The starting design is a 91-residue minibinder whose three helices lie against a largely hydrophobic face of its target, a cupin type-2 domain-containing protein from the TACK group of archaea.

Target, possibly one domain of the full protein: MKALGELFNIFNKPEYVVRPGIRLRPIYYTDVFMVILFVIEDEVPLHRHLSIQFGLILDGEAIFKIGDREFKVSGNTFYYIPSNVEHSVKVLKKPLYALDFFIPPREDYMKYFKNRSSL

Starting binder: NKKSKELLKFAEEKEKELEELFKKGPFDDKEYLKVFKFVVKLAEKAEKILKEEIKEGESSSEEIKQSRQLALFLLQDLIKKLREQIKKLEQ

Predicted structure:
Amino acid sequence: MKALGELFNIFNKPEYVVRPGIRLRPIYYTDVFMVILFVIEDEVPLHRHLSIQFGLILDGEAIFKIGDREFKVSGNTFYYIPSNVEHSVKVLKKPLYALDFFIPPREDYMKYFKNRSSL
Amino acid sequence: NKKSKELLKFAEEKEKELEELFKKGPFDDKEYLKVFKFVVKLAEKAEKILKEEIKEGESSSEEIKQSRQLALFLLQDLIKKLREQIKKLEQ
């Protein structure tokens, strides 16, 4: 995973702390969707959001709870989270690297795309 | 703008078609296949949007152009891997 961090650094995609144990790199967004790389150490608490989310685990292992369903995920595992469905993540092998797409863009993550001109 | 509304409408309509499936417990392979085929189509529509932005965005800053290319690369890799998983589920 060191090589992934170097790739995102070369593309000037800085890493921000969302909360303790949850970091993200903002990749790009359009009017329609947003692309974020998450790095998760321990867990993502139960939450929900309007944006649908699909993603791919790049490395690590975790249990995703999506609605009433649980899924064990690891590298190259795909997942989909419907609009407004509660979900949480418990990391088993840290850190978990998750590439996420949100449709529409998450408004609460817009602040991490600081300075539109620098994108 | 028009592309944004079309993609969001498509996503909403397809979620309604899969609503009962999302309410159920653990998915079997046939249910995973339905979800993955839906998401592939959604990702392909997002890919078209990025390709159009690349064509239309020659005047954008180099940083924005590079970010589009990175996003496109990541999305195309995801689509490739998802199609491979679909093929496995269909076997």
């Amino acid at each position: 995973m060191k090589a992934l961090g170097e790739l995102f650094n070369i593309f000037n995609k800085p890493e921000y702390v969302v909360r303790p144990g949850i970091r993200l790199r903002p990749i790009y967004y359009t009017d329609v969707f947003m692309v974020i790389l998450f790095v998760i150490e321990d867990e993502v608490p139960l939450h929900r959001h309007l944006s649908i989310q699909f993603g791919l685990i790049l490395d690590g292992e975790a249990i995703f709870k999506i609605g009433d369903r649980e899924f064990k995920v690891s590298g190259n595992t795909f997942y989909y989270i419907p609009s407004n469905v509660e979900h949480s993540v418990k990391v088993l092998k840290k850190p978990l690297y998750a590439l996420d797409f949100f449709i529409p863009p998450r408004e609460d993550y817009m602040k991490y795309f600081k300075n539109r001109s620098s994108l | 703008n028009k592309k944004s509304k079309e993609l969001l409408k498509f996503a909403e309509e397809k979620e309604k078609e899969l609503e009962e499936l999302f309410k159920k417990g653990p998915f079997d392979d046939k249910e995973y296949l339905k979800v993955f085929k839906f998401v592939v189509k959604l990702a392909e529509k997002a890919e078209k949007i990025l390709k159009e932005e690349i064509k239309e965005g020659e005047s954008s800053s180099e940083e924005i152009k590079q970010s589009r290319q990175l996003a496109l690369f990541l999305l195309q890799d995801l689509i490739k891997k998802l199609r491979e998983q679909i093929k496995k589920l269909e076997q």

Helix 1 reaches the target's Val32, Tyr80 and Pro82, and the loop after it meets Arg69. Helix 2 crosses the target's Phe33, Phe54 and Tyr80, while helix 3 runs along its Tyr28, Leu99, Phe101 and Phe78. All structures and binding outcomes here are computed by a model, not measured.

## Mutant 1: Y32L and L50I

Problem: In helix 2, the binder's Tyr32 grazes the target's Phe71, and Leu50 rests against the target's Tyr28 and Phe33. Do Y32L and L50I compromise predicted recognition?

Solution: Yes, severely. The model cannot place this mutant reliably. Isoleucine branches near the backbone and may fit the aromatic pair poorly, but losing the tyrosine could also be responsible. The starting design stays.

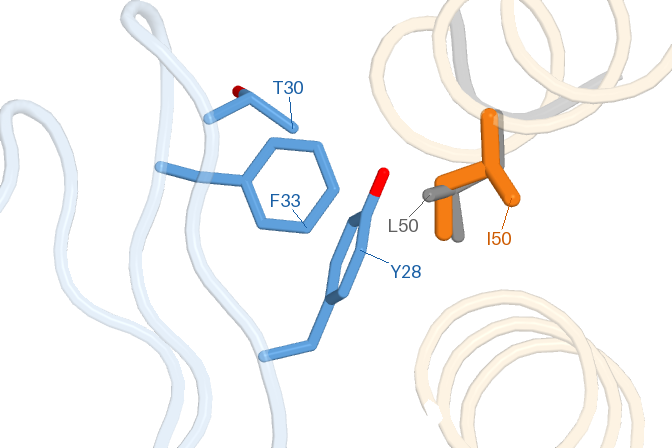
L50I beside the target's Tyr28, Thr30 and Phe33, with the old side chain gray, the new one orange and target residues blue. In every panel, a dashed line is a polar contact in that particular model; the text counts only contacts that most of the models share.

## Mutant 2: I49W

Problem: The binder's Ile49, in helix 2, contacts the target's Val32 and Phe33. Is any binding penalty predicted from I49W?

Solution: Yes, a clear one. Tryptophan keeps the target's Phe33 but trades Val32 for Thr30. Its broad, rigid ring probably suits this spot less well than a compact aliphatic group, and Ile49 stays.

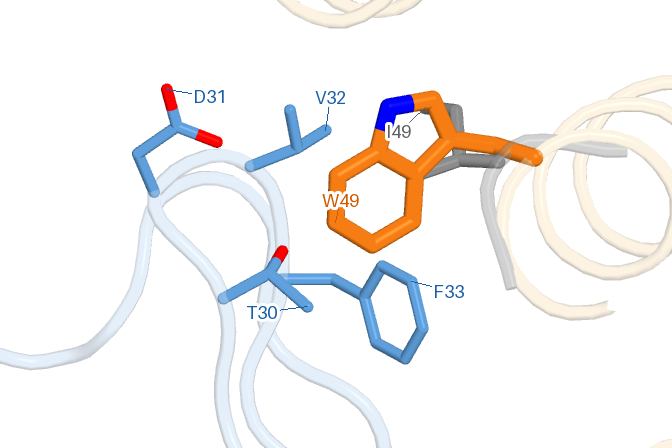
I49W with the target's Thr30, Asp31, Val32 and Phe33.

## Mutant 3: A46L and L78D

Problem: The binder's Ala46, in helix 2, touches the target's Phe33. Leu78, in helix 3, sits among the target's Phe54, Phe78 and Phe101. What is the predicted effect of A46L with L78D?

Solution: Strongly negative, with no dependable binding arrangement. Burying aspartate among aromatic rings is likely costly, and leucine may crowd the space alanine occupied. Neither explanation is tested alone, and both changes are discarded.

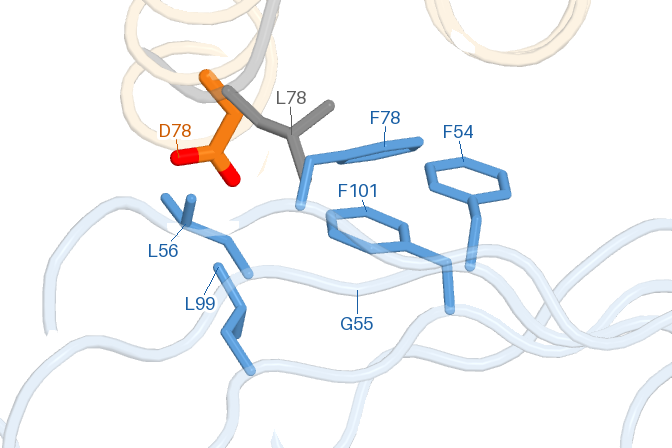
L78D, overlaid on the earlier design's pose, among the target's Phe54, Gly55, Leu56, Phe78, Leu99 and Phe101.

## Mutant 4: G25D and L42V

Problem: The binder's loop residue Gly25 brushes the target's Arg69, and Leu42 in helix 2 lies against the target's Phe54 and Ile103. Are G25D and L42V good or bad for predicted binding?

Solution: Very bad, so neither is kept. The shorter valine hardly reaches leucine's partners. Asp25 still only skims the target's Arg69, which loses its hydrogen bond with the backbone of binder Leu21. Looser packing, a disturbed loop or both could be responsible.

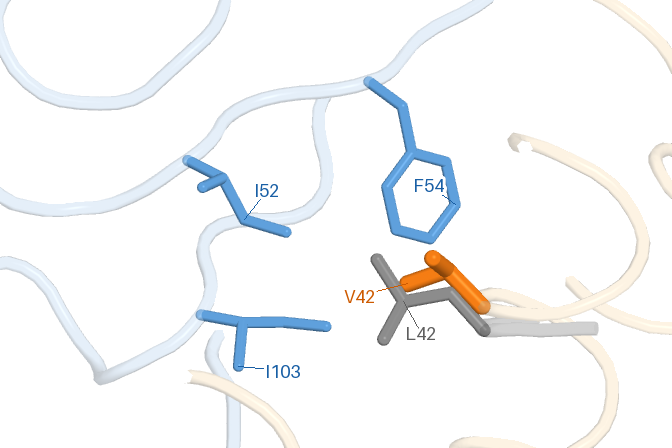
L42V with the target's Ile52, Phe54 and Ile103.

## Mutant 5: S4K

Problem: Early in helix 1, the binder's Ser4 touches the target's Val32. Would dropping S4K from the panel mean missing a better predicted binder?

Solution: Yes, it is predicted to bind better. Lysine keeps the contact with the target's Val32 and forms a salt bridge with neighboring Asp31. A long chain with a positive tip plausibly suits this pairing of hydrophobic and acidic residues. S4K becomes the best design so far and the base for what follows.

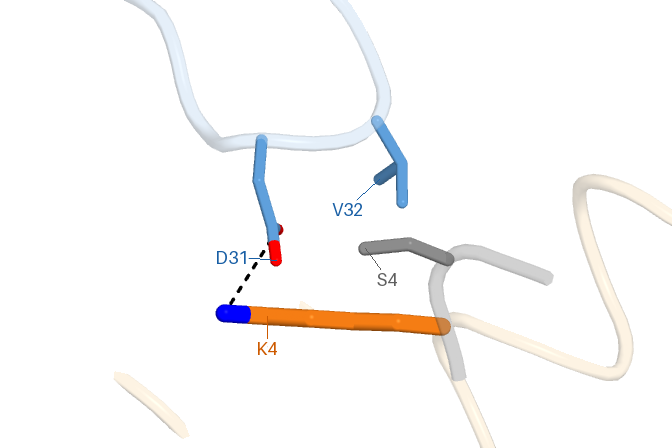
S4K beside the target's Asp31 and Val32.

## Mutant 6: L50W and A71I

Problem: The binder's Leu50 in helix 2 and Ala71 in helix 3 both touch the target's Tyr28, and Leu50 also meets Phe33. Do L50W and A71I compromise modelled recognition?

Solution: Yes, badly, and no convincing complex emerges. Enlarging both side chains around the same tyrosine probably overfills the space, though either might be enough alone. Both changes are set aside.

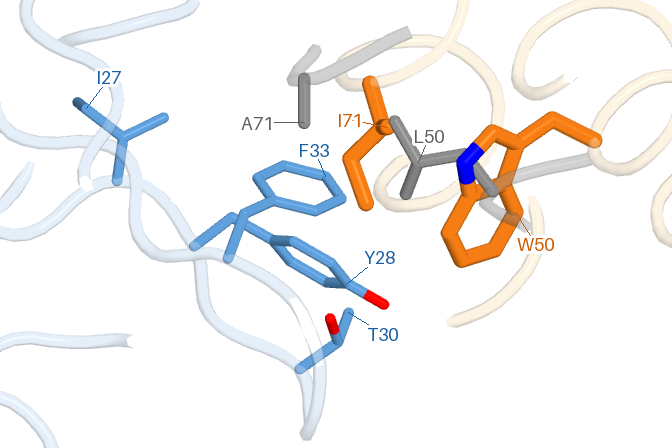
A71I and L50W around the target's Ile27, Tyr28, Thr30 and Phe33.

## Mutant 7: L42Y

Problem: The binder's Leu42 nestles against the target's Phe54 and Ile103. Does the model expect a binding penalty from L42Y?

Solution: Yes, a large one. Tyrosine keeps those partners and adds the target's Ile52 and Tyr80, while binder Glu15 loses touch with Ile52. Extra contacts need not mean a better fit, and the ring or its hydroxyl may be hard to accommodate. With the valine mutant, this suggests leucine is about the right size, and it stays.

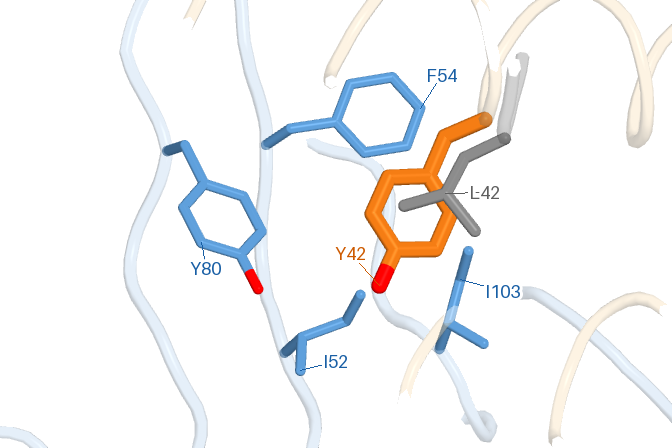
L42Y among the target's Ile52, Phe54, Tyr80 and Ile103.

## Mutant 8: L7M and L82K

Problem: In helix 1, the binder's Leu7 contacts the target's Val32 and Ile103. In helix 3, Leu82 leans on the target's Phe78. What is the computed effect of L7M with L82K on binding?

Solution: Sharply negative, and neither is kept. Both new residues retain the old partners, and Lys82 adds a hydrogen bond to the backbone of the target's Asn76. However, binder Leu78 loses the target's Phe101. A charge beside the aromatic patch may unsettle the packing, but methionine's share is unknown.

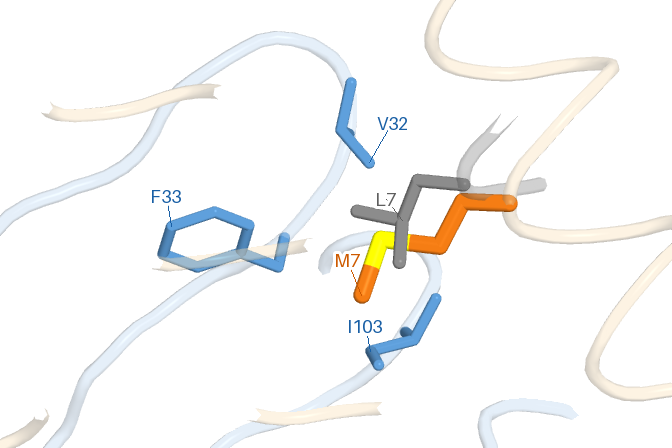
L7M with the target's Val32, Phe33 and Ile103.

## Mutant 9: A71G

Problem: The methyl group of the binder's Ala71 rests on the target's Tyr28. Is A71G good or bad for predicted binding?

Solution: Very bad, leaving the binder without a trustworthy placement. Glycine removes the methyl group and tends to destabilize helices, and either effect could explain the result. Ala71 stays.

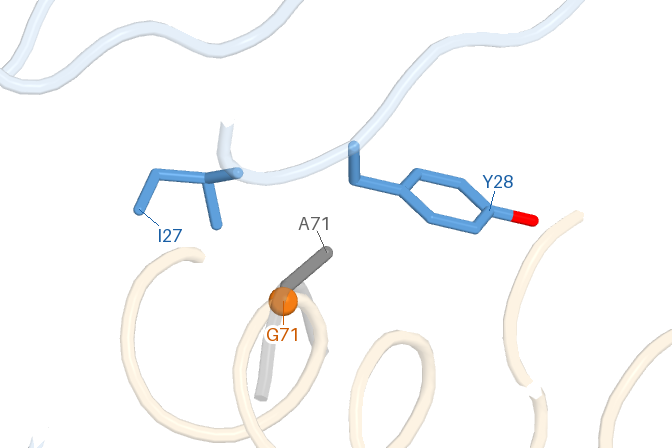
A71G beside the target's Ile27 and Tyr28.

## Mutant 10: L74E

Problem: In helix 3, the binder's Leu74 contacts the target's Phe8 and Leu99. Would leaving out L74E mean missing a better predicted binder?

Solution: No, drop it, because predicted binding declines steeply and the model finds no reliable fit. Glutamate would probably have to shed water among hydrophobic neighbors that cannot compensate its charge.

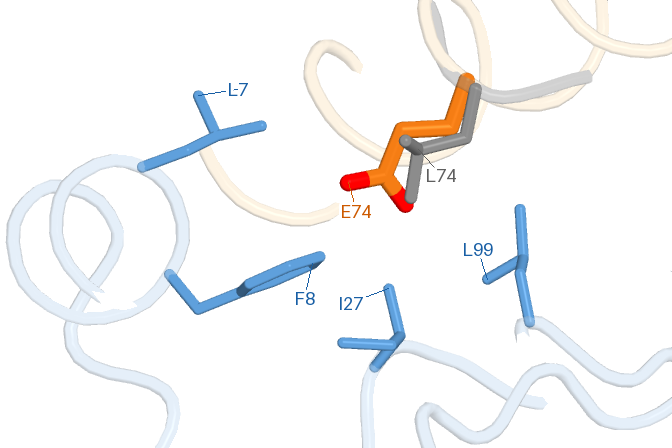
L74E, overlaid on the earlier design's pose, with the target's Leu7, Phe8, Ile27 and Leu99.

## Mutant 11: K23R and F73E

Problem: The binder's Lys23, ending helix 1, grazes the target's Asp68, and Phe73 in helix 3 grazes the target's Leu7. Do K23R and F73E compromise predicted recognition?

Solution: Yes, clearly, so both are discarded. Arg23 remains marginal and Glu73 has no stable partner. Nearby, binder Leu70 exchanges the target's Phe8 and Phe11 for Asn9 and Ile10. The new negative charge may rearrange this edge of the interface, though the changes are not separated.

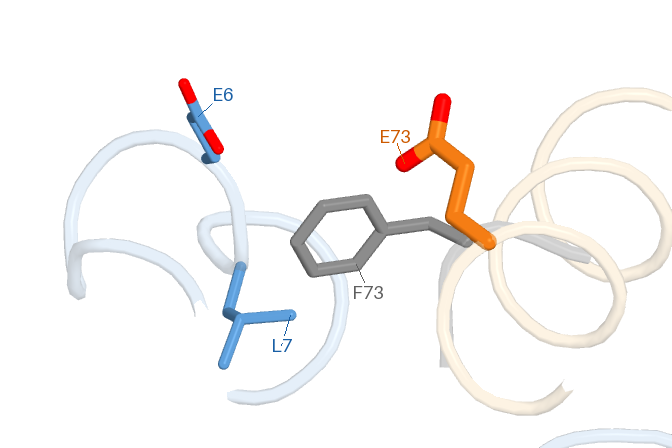
F73E near the target's Glu6 and Leu7.

## Mutant 12: Q85E

Problem: Late in helix 3, the binder's Gln85 now makes only glancing contact with the target's Phe78. Is any binding penalty expected from Q85E?

Solution: None, and no bonus either. Glutamate makes the same faint contact, and although binder Lys81 loses its hydrogen bond to the target's Asn76, the prediction hardly moves. This position probably stays exposed enough to tolerate charge. Gln85 is retained.

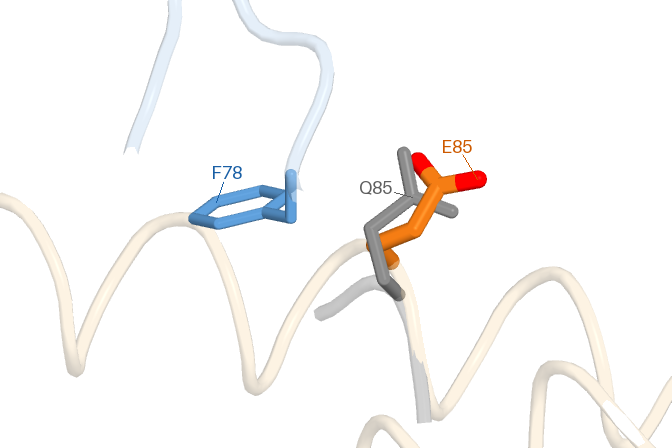
Q85E near the target's Phe78.

## Mutant 13: F27W

Problem: In the best design so far, the binder's loop residue Phe27 only brushes the target's Arg69. What is the predicted effect of F27W on binding?

Solution: Strongly positive. Tryptophan settles against the target's Arg69, and its larger, electron-rich ring is plausibly a better partner for the arginine's long chain and flat, positive end. Contacts along helix 1 also shift. F27W joins S4K in the best design so far.

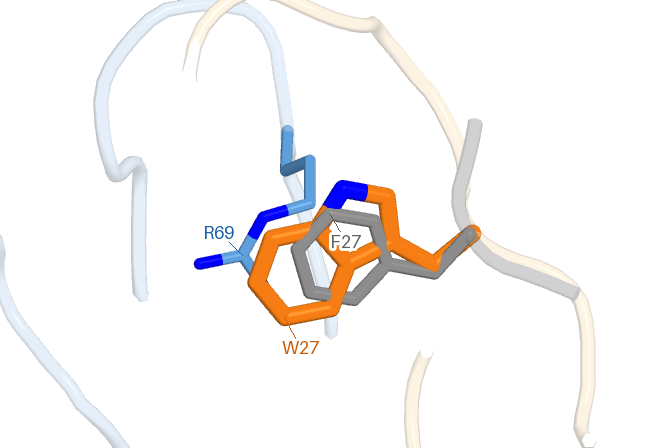
F27W beside the target's Arg69.

## Mutant 14: L75A and L78F

Problem: In helix 3, the binder's Leu75 touches the target's Phe101, while Leu78 meets the target's Phe54, Phe78 and Phe101. Are L75A and L78F good or bad for modelled binding?

Solution: Good. The binder's new Phe78 keeps leucine's partners and also reaches the target's Gly55 and Leu56, while Ala75 still touches Phe101. The ring may fill the aromatic pocket more completely, but the gain belongs to the pair. Both enter the best design so far.

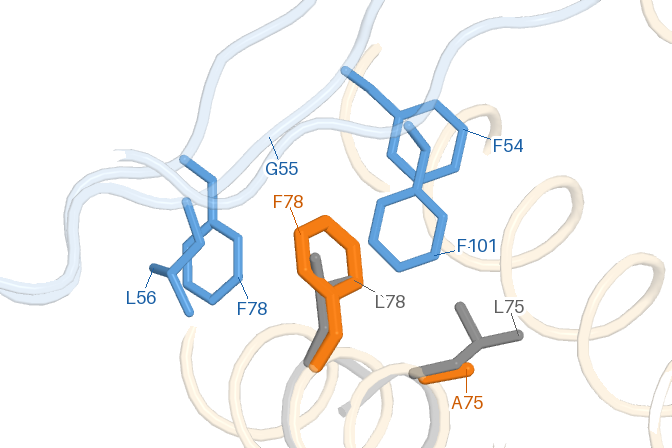
L78F and L75A with the target's Phe54, Gly55, Leu56, Phe78 and Phe101.

## Mutant 15: E15D

Problem: In helix 1, the binder's Glu15 touches the target's Ile52 and Pro82, and hydrogen bonds to Tyr80 and the backbone of Ser83. Would omitting E15D mean missing a better predicted binder?

Solution: No, predicted binding is about the same. Aspartate preserves all these contacts, suggesting that either acid can reach the polar partners. Glu15 stays.

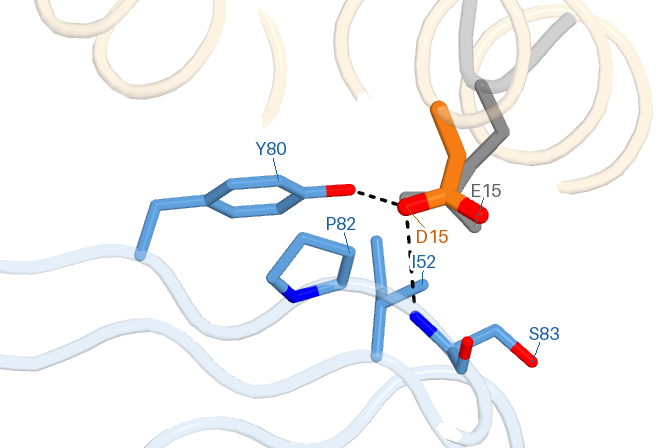
E15D with the target's Ile52, Tyr80, Pro82 and Ser83.

## Mutant 16: F73Q and A75V

Problem: In helix 3, the binder's Phe73 now has no consistent target partner, and Ala75 touches the target's Phe101. Do F73Q and A75V compromise predicted recognition?

Solution: No, it is essentially unaffected. Gln73 also lacks a stable partner, and Val75 keeps the target's Phe101. Unless the effects cancel, position 73 needs no ring here and position 75 has room for more than alanine. Neither change is adopted.

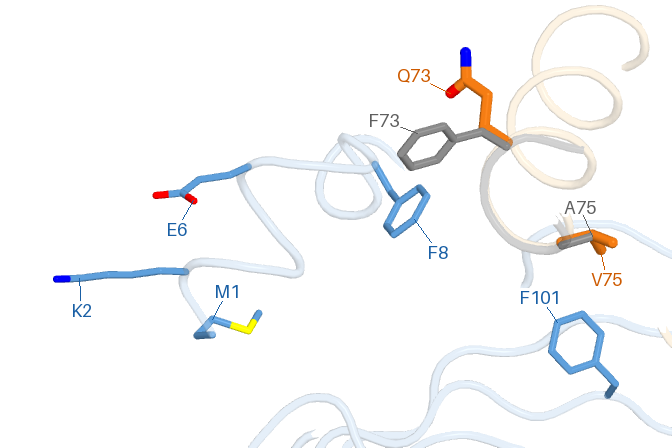
F73Q and A75V with the target's Met1, Lys2, Glu6, Phe8 and Phe101.

## Mutant 17: K23E

Problem: The binder's Lys23 lies just within reach of the target's Asp68. Does K23E carry a predicted binding penalty?

Solution: No, nor a benefit. Glutamate makes the same slight contact, and indifference to charge reversal suggests that this pairing contributes little. Lys23 stays.

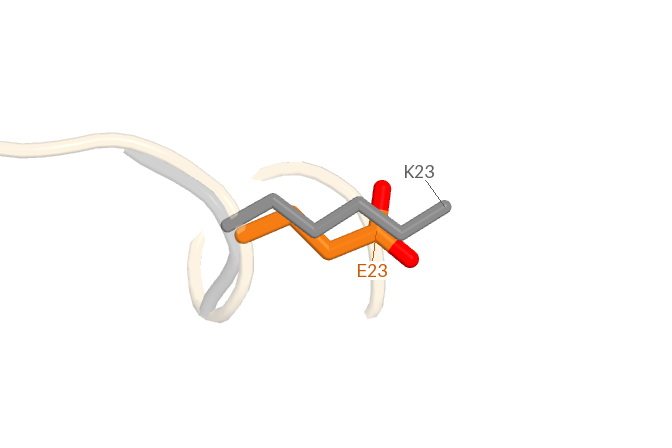
K23E, with no target residue close enough to be drawn.

## What the predictions favor

The best design overall carries S4K, F27W, L75A and L78F. It has a confidently modelled interface and is predicted to bind far better than the starting design.

Final binder: NKKKKELLKFAEEKEKELEELFKKGPWDDKEYLKVFKFVVKLAEKAEKILKEEIKEGESSSEEIKQSRQLALFLAQDFIKKLREQIKKLEQ

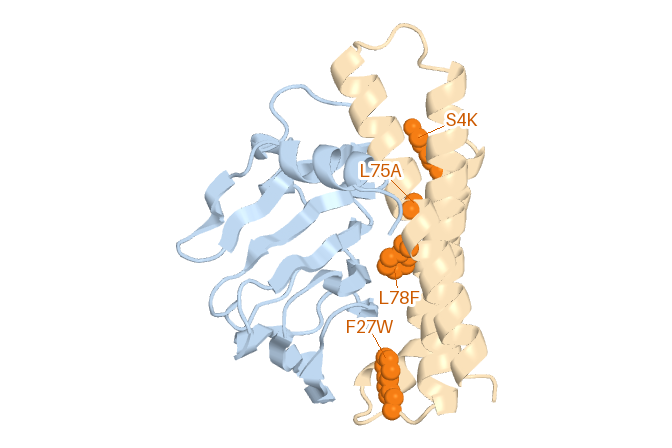
The final complex, with the target pale blue, the binder pale orange and side chains that differ from the start as orange spheres.

The predictions favor a closely fitted hydrophobic center. On the binder, that means leucine at 42 against the target's Phe54, leucine at 74 against Leu99, isoleucine at 49 against Phe33, and alanine at 71 against Tyr28. Phenylalanine at binder position 78, with alanine or valine at 75, suits the pocket around the target's Phe54, Phe78 and Phe101. The binder's Leu7, Ala46, Leu50 and Leu82 seem worth keeping, although each is changed only alongside another residue.

At the rim, the predictions favor tryptophan at binder position 27 for the target's Arg69 and lysine at 4 for its Asp31. Either acid serves at 15, facing the target's Tyr80 and Ser83, and binder positions 23 and 85 tolerate glutamate. They argue against charge in the hydrophobic center, bulky rings at 42 or 49, and glycine at 71.